# Editing a nanobody against a DUF2577 protein

The starting design is a nanobody that lies across strands and loops of a DUF2577 domain-containing protein from Bacilli.

Target: MDQYLTIEKFNKLLTKWNGKKVRVVKQEIDDCDELIIDLRAVTYESNPHRLDEYTPLHSLQLNGTGQVENSAQNMEQLPSSVYEIPLEDSSLYQFDGSRFSLTTDRGIYTIEVIE

Starting nanobody: QVQLQESGGGLVQPGGSLRLSCAASGFSMRFDSMSWVRQAPGEGREWVSYISFSGADKYYADSVKGRFTIARDNVKNTLYLLMDSLKSDDTAVYYCARHHYNFLGTANLEDFKVWGQGTQVTVSS

Co-folded model of the target and the binder:
């Protein structure tokens, strides 16, 4: 089912993937970054002390252990941390049954379970 | 086209202060975590400080805690390092760095997408 979700419903659905390994891809006009997270928790955070009007007020936070490709083209495991996705009021949230999508001013984030 | 340009380094006496600036071009800094990293003569690179995209989370290496302050101005697309109570051990080339990934904290020193060219700080005793 392909429709826009509230951030609350998006978070509720994504939390069902806690304990799974997910691939996160950030696609911008001129750039694409990808990483893998052993997902432990999903939270939505607000920063009420915004630096300025250009700074995003909110973030989606993926708590877990990240893996990224190093310069030798091998996957390198990072310490447990929080991955932040900056969000704005105009952000759009979707889930099509197998892939989460966040459309933001920066670009499009996709999250998929790796099997 | 993506660039970081550091400035503000120089020669100072112990106990002195400097403000380093890093101007970003070709990308909007407001979505990125940023760090300062330094390299002393004959040594490897040492992470100094980190600031999240929002400015809400700031971290410092133990060697600079209480003396250095990281800041950002997302409107001017500029990162700062305010350095007080400088010591001879702070002598290094200071680099501004853009993180690949917005992980909170200092989780991976090699997680940098773009590096600046550096600015020399010399603390003369």
């Amino acid at each position: 089912m392909d429709q826009y979700l509230t951030i609350e419903k998006f978070n509720k659905l994504l939390t069902k993937w806690n304990g799974k390994k997910v691939r996160v891809v950030k696609q911008e006009i001129d750039d694409c970054d990808e990483l893998i997270i052993d997902l432990r928790a999903v939270t939505y955070e607000s920063n009420p002390h915004r630096l300025d009007e250009y700074t995003p007020l909110h973030s989606l936070q993926l708590n877990g252990t990240g893996q990224v490709e190093n310069s030798a083209q091998n996957m390198e495991q990072l310490p447990s941390s929080v991955y932040e996705i900056p969000l704005e009021d105009s952000s759009l949230y979707q889930f099509d049954g197998s892939r989460f999508s966040l459309t933001t001013d920066r670009g499009i984030y996709t999250i998929e379970v790796i099997e | 086209q993506v660039q970081l340009q550091e400035s503000g380094g120089g020669l100072v006496q112990p106990g002195g202060s400097l403000r380093l600036s890093c101007a970003a071009s070709g990308f909007s800094m407001r979505f990125d975590s940023m760090s300062w990293v330094r390299q002393a003569p004959g040594e490897g690179r040492e992470w100094v400080s980190y600031i999240s995209f929002s400015g809400a989370d700031k971290y410092y290496a133990d060697s600079v805690k209480g003396r250095f302050t990281i800041a950002r101005d997302n409107v001017k697309n500029t990162l700062y390092l305010l350095m007080d109570s400088l010591k001879s051990d702070d002598t290094a080339v200071y680099y501004c760095a853009r993180h690949h990934y917005n992980f909170l904290g200092t989780a991976n020193l090699e997680d940098f997408k773009v590096w600046g060219q550096g600015t020399q700080v010399t603390v003369s005793s």

Numbering is sequential along each chain, with no antibody scheme. In the binder's CDR3, N102 and L104 pair their backbones with target E84 and V82, while Y101 and F103 cover a hydrophobic patch around target L35 and Y83. CDR1 and CDR2 meet target P56 and P86. All structures and effects here come from computational prediction, not measurement.

## R98→P/F103→P

Binder R98 sits near the like-charged target R106, and F103 rests against target L35, L78 and Y83. What happens when both become proline?

Predicted affinity is far lower, and the binder cannot be placed reliably. Proline restricts the backbone, so it may distort CDR3.

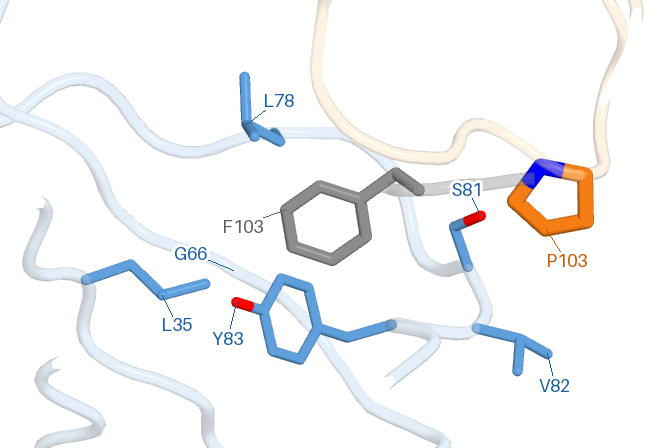
F103→P overlaid on the earlier pose near target L35, L78 and Y83, with the old side chain gray, the new orange and target residues blue. Each close-up shows one of several predicted models, with close polar atoms joined by dashes; some don't hold up in repeat predictions, and the text doesn't count them.

## R30→Y/F31→R/R98→N

Binder R30 hydrogen-bonds to target Y54's backbone, F31 touches target P56, P86 and R106, and R98 neighbors target R106. Can tyrosine, arginine and asparagine take over?

The variant comes out far behind in the prediction, with no dependable pose. Arginine at 31 may suit the target's nonpolar prolines poorly.

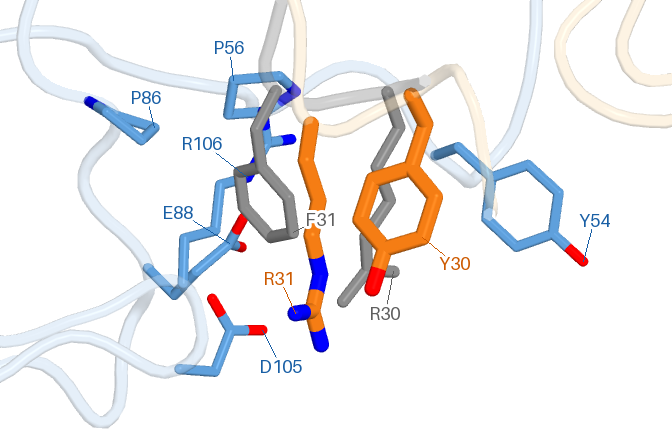
R30→Y/F31→R beside target Y54, P56, P86 and R106.

## F53→M/H100→Y/N102→H

Binder F53 lies against target P56 and P86, H100 grazes target K26 and D33, and N102 pairs with target E84. How do methionine, tyrosine and histidine fare?

They are expected to reduce affinity greatly. The placement is uncertain, so contacts cannot identify the cause.

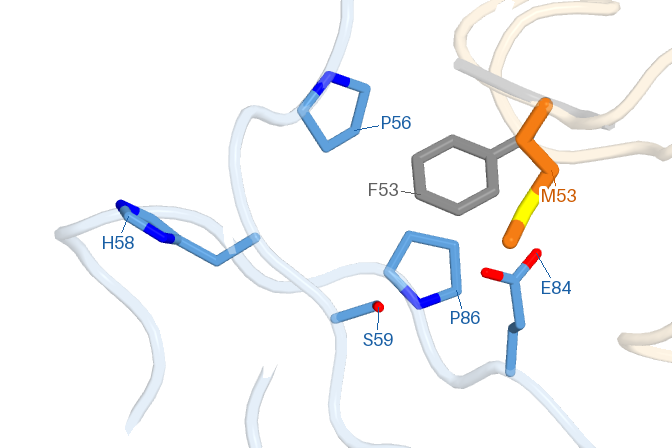
F53→M overlaid on the earlier pose near target P56, E84 and P86.

## R30→K/F31→Y/R98→T

Binder R30 touches target Y54, F31 meets target P56 and P86, and R98 faces target R106. What follows from two conservative swaps and a threonine at 98?

Predicted affinity is much lower, and no clear pose emerges. CDR1 may be sensitive to exact shape, or R98 may matter despite its positive neighbor.

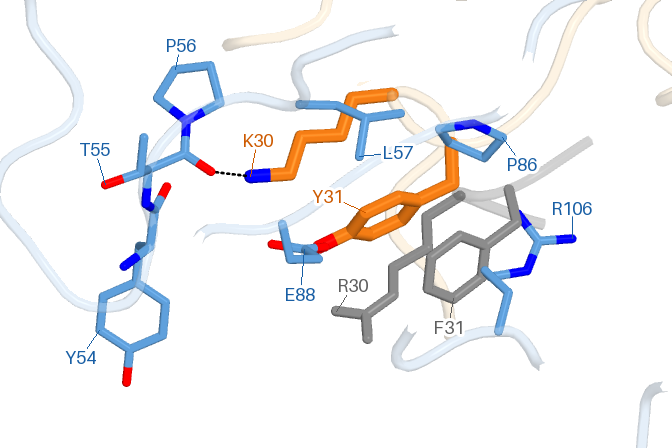
R30→K/F31→Y beside target Y54, P56, P86 and R106.

## F53→W/L104→A

Binder F53 contacts target P56, S59, E84 and P86, while L104 lies along target V82 and E84. What does enlarging one and shrinking the other do?

Predicted affinity is about the same, so the starting design remains the incumbent, the best so far. W53 adds a hydrogen bond to target E84, and A104 keeps the backbone pairing with target V82. Position 104 may work mainly through its backbone, or the edits may offset each other.

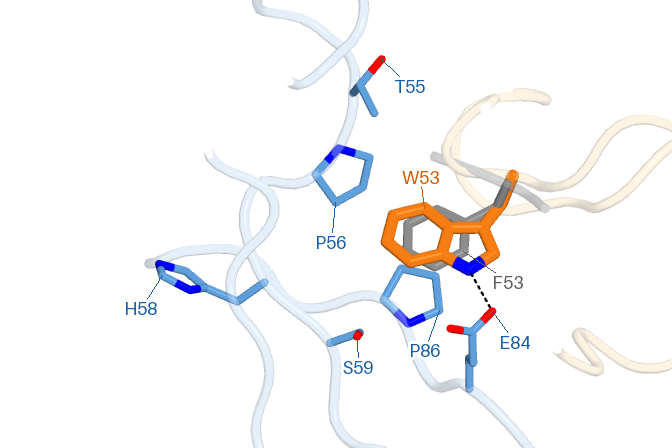
F53→W among target P56, S59, E84 and P86.

## R30→S/Y101→R/N102→S

Binder R30 holds target Y54, Y101 covers target L35, V68 and Y83, and N102 pairs with target E84. How do two serines and an arginine compare?

They come out far behind in the prediction, without a trustworthy placement. A charge on the hydrophobic patch is one plausible cause.

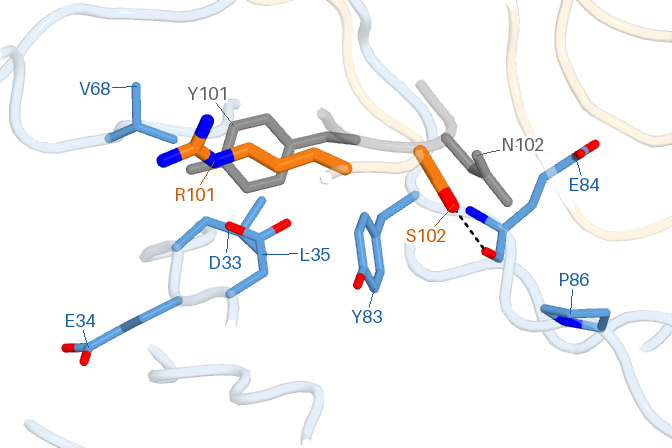
Y101→R/N102→S near target L35, V68, Y83 and E84.

## Y101→V/K113→H

Binder Y101 also hydrogen-bonds to target E34's backbone, and K113 forms salt bridges with target D31 and D33. What do valine and histidine bring?

Predicted affinity is lower, and the pose is unresolved. Valine probably covers less of the patch, and mostly neutral histidine is a weak partner for aspartates.

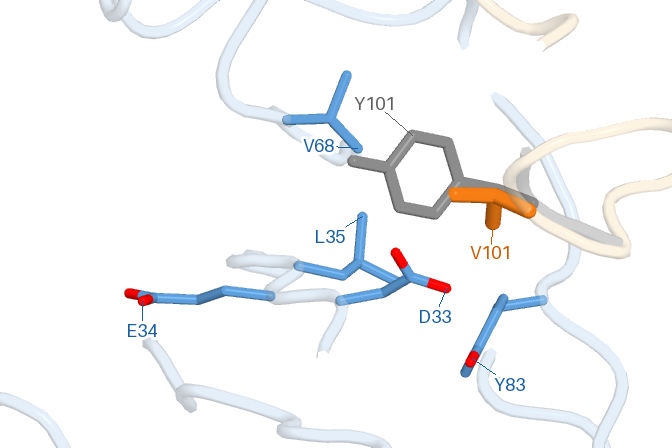
Y101→V facing target L35, V68 and Y83.

## D32→Y/L104→R/N108→S

Binder D32 forms a salt bridge with target R106, L104 touches target V82 and E84, and N108 leans on target L78. Where do these replacements leave the design?

It comes out behind in the prediction, although Y32 hydrogen-bonds to target E28 and R106, and R104 bridges to target E45 and E84. S108 leaves target L78, and binder K113 loses its bridge to target D31. Those losses may outweigh the gains.

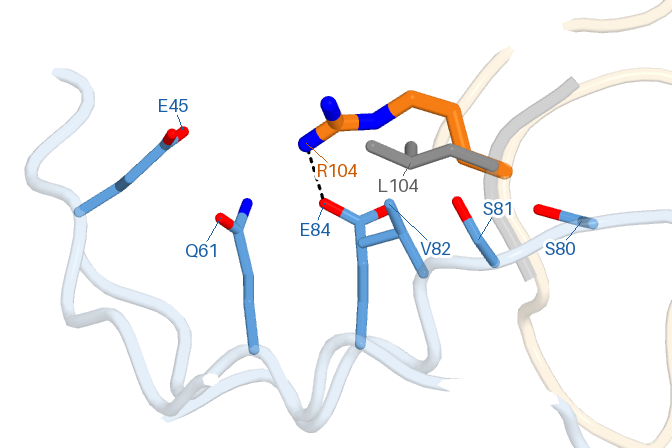
L104→R near target E45, V82 and E84.

## F31→P/A56→L/F103→R

Binder F31 meets target P56 and P86, A56 skims target N47, and F103 sits against target L35 and Y83. Will proline, leucine and arginine fit?

The edits are expected to reduce affinity sharply, and no reliable pose remains. Removing aromatic rings from both nonpolar surfaces is a likely reason.

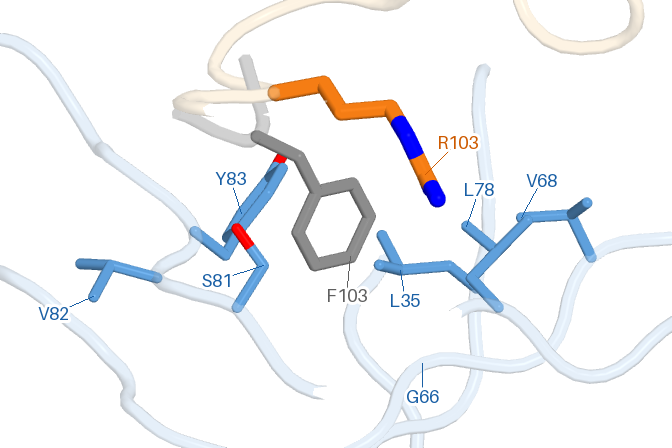
F103→R overlaid on the earlier pose near target L35, L78 and Y83.

## H100→R/F103→L

Binder H100 only brushes target K26 and D33, whereas F103 spans target L35, L78 and S81 through Y83. What happens with arginine and leucine?

Predicted affinity is higher, and this variant becomes the incumbent. R100 rests against target D33 and hydrogen-bonds through its backbone to target K26, while L103 keeps target L78 and Y83. Arginine plausibly suits the acidic strand as leucine preserves hydrophobic cover, but neither edit is tested alone.

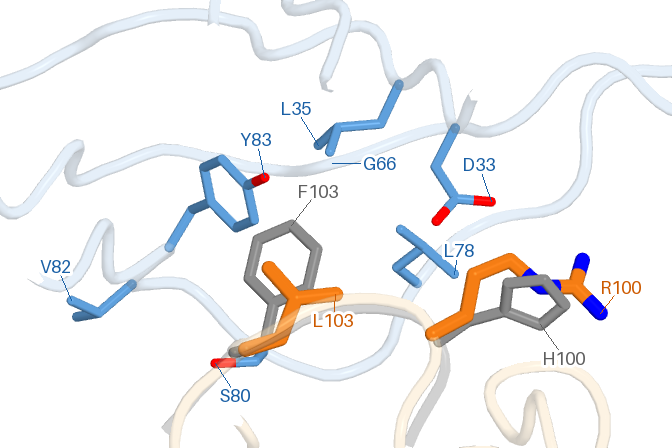
H100→R/F103→L beside target D33, L78 and Y83.

## R30→M/G55→R/N108→H

In the incumbent, binder R30 touches target Y54 and bridges to target E88 and D105. G55 just reaches target L51, and N108 has no consistent partner. How do methionine, arginine and histidine perform?

The variant comes out far behind in the prediction, its placement unclear. Losing R30's contacts or glycine's flexibility could be responsible.

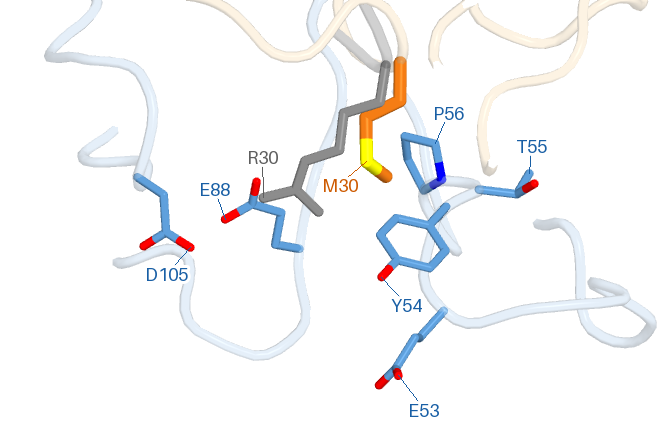
R30→M near target Y54, E88 and D105.

## R30→Y/N102→Y/G105→Q

Binder R30 lies on target Y54 and P56, N102 pairs with target E84, and G105 makes no lasting contact. What do two tyrosines and a glutamine change?

Predicted affinity is far lower, with no credible pose. Extra bulk at 102 or 105 might disturb the backbone pairing, though R30 is lost too.

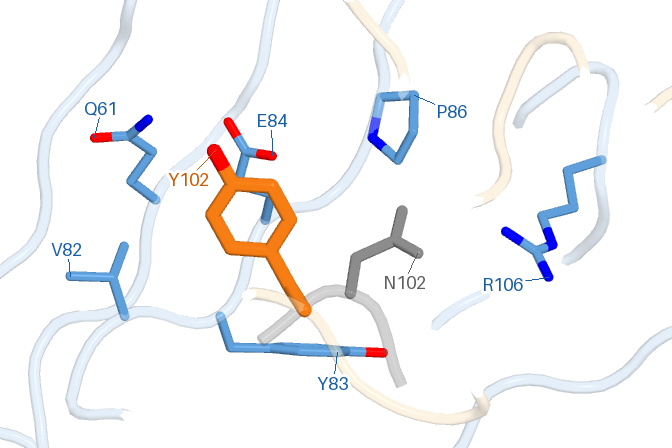
N102→Y overlaid on the earlier pose near target V82, Y83 and E84.

## D32→E/F53→A/R98→E

Binder D32 bridges to target R106, R98 lies near that same positive charge, and F53 covers target P56, S59, E84 and P86. What comes of two glutamates and an alanine?

Together they are expected to reduce affinity greatly. Both glutamates bridge to target R106, but E32 also approaches the negative target E28, and A53 loses target P56 and S59. Better charge pairing at 98 apparently cannot make up for these changes.

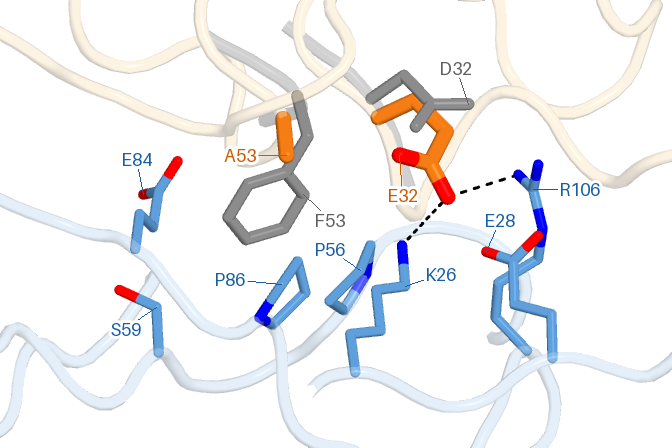
D32→E/F53→A with target E28, P56, P86 and R106.

## R30→K/Y101→R/K113→E

Binder R30 engages target Y54, E88 and D105, Y101 covers the hydrophobic patch, and K113 bridges to target E28, D31 and D33. How does this rearrangement of charges fare?

It comes out behind in the prediction. R101 bridges to target D33 but leaves target E34 and L35, K30 retains only target P56, and E113 faces the like-charged target D31. Lost contacts and repulsion probably outweigh the new bridge.

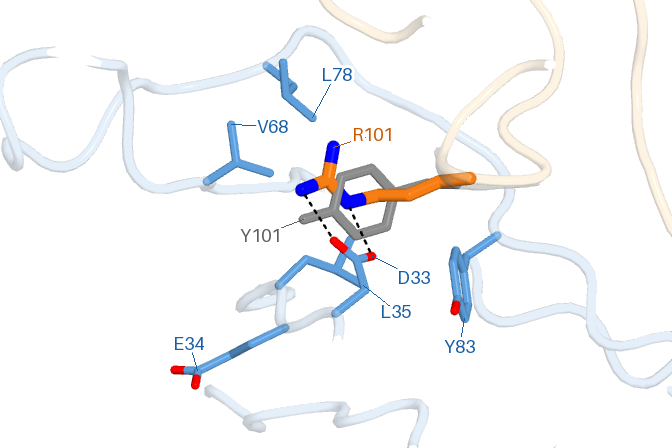
Y101→R near target D33, V68 and Y83.

## F53→W/L104→R/E110→S

Binder F53 rests on target P56 and P86, L104 follows target V82 and E84, and E110 sits near the negative target E76. What do tryptophan, arginine and serine do?

They are expected to enhance affinity, and all are carried into the new incumbent. W53 reaches target T55 and hydrogen-bonds to target E84. R104 keeps its backbone pairing and bridges to target E45 and E84, while S110 removes the charge beside target E76. Better charge matching may explain the gain, but W53 and R104 each appeared earlier without one, so the combination or S110 may be decisive.

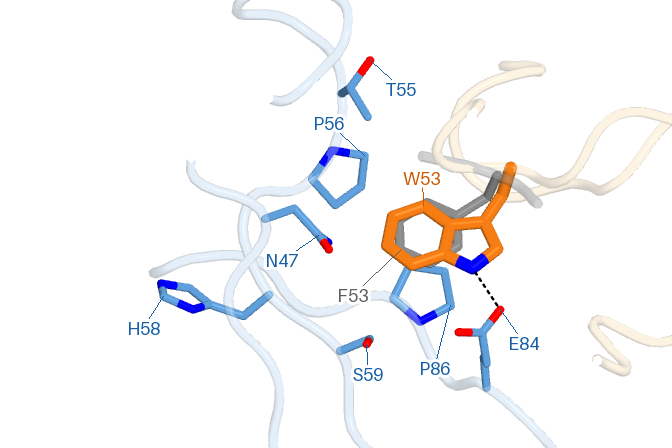
F53→W among target T55, P56, E84 and P86.

## D32→Y/Y101→F/D111→L

Binder D32 bridges to target R106, Y101 bonds to target E34's backbone and touches target V68 and Y83, and D111 has no regular partner. What if all three become less polar?

Predicted affinity is higher, making this the incumbent. Y32 hydrogen-bonds to target E28, F101 extends to target K26, D33 and L35, and L111 reaches target V68 and L78. Broader hydrophobic cover may outweigh the salt bridges lost by binder positions 30 and 32.

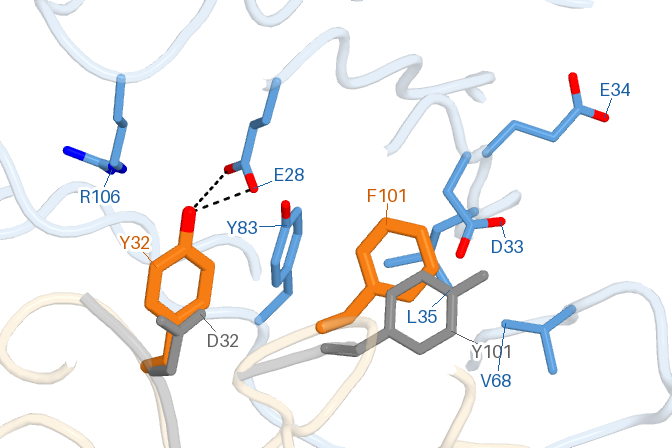
D32→Y/Y101→F beside target E28, L35, V68 and Y83.

## What this target wants from a binder

The best design carries D32→Y/F53→W/H100→R/Y101→F/F103→L/L104→R/E110→S/D111→L. It comes out far ahead of the start in the prediction, with a confidently modelled interface.

Final nanobody: QVQLQESGGGLVQPGGSLRLSCAASGFSMRFYSMSWVRQAPGEGREWVSYISWSGADKYYADSVKGRFTIARDNVKNTLYLLMDSLKSDDTAVYYCARHRFNLRGTANLSLFKVWGQGTQVTVSS

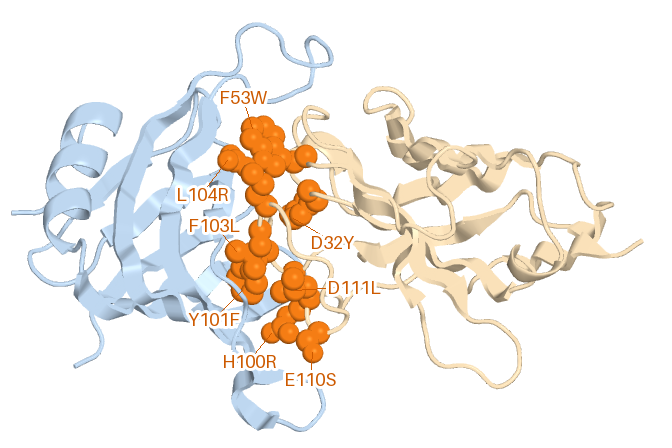
The final complex, with the target pale blue, the binder pale orange and the changed side chains as orange spheres.

The predictions favor hydrophobic side chains at binder 101, 103 and 111 over target L35, V68, L78 and Y83, next to backbone pairing from N102 and position 104. They also favor aromatic rings against target P56, with phenylalanine at binder 31 and phenylalanine or tryptophan at 53.

Around this core, they favor positive binder residues facing target acids: R98, R100 and K113 toward target D31 and D33, and R104 toward target E84. Neutral polar groups suit the edges, with binder Y32 at target E28 and S110 at target E76.

The predictions argue against charge at binder 101 or 103, proline at loop contacts, a small side chain at 53 and an acid at 113. Every variant replacing binder R30, F31, R98 or N102 also falls behind. Because all edits come in groups, these preferences are inferences, and an added salt bridge is no guarantee of higher predicted affinity.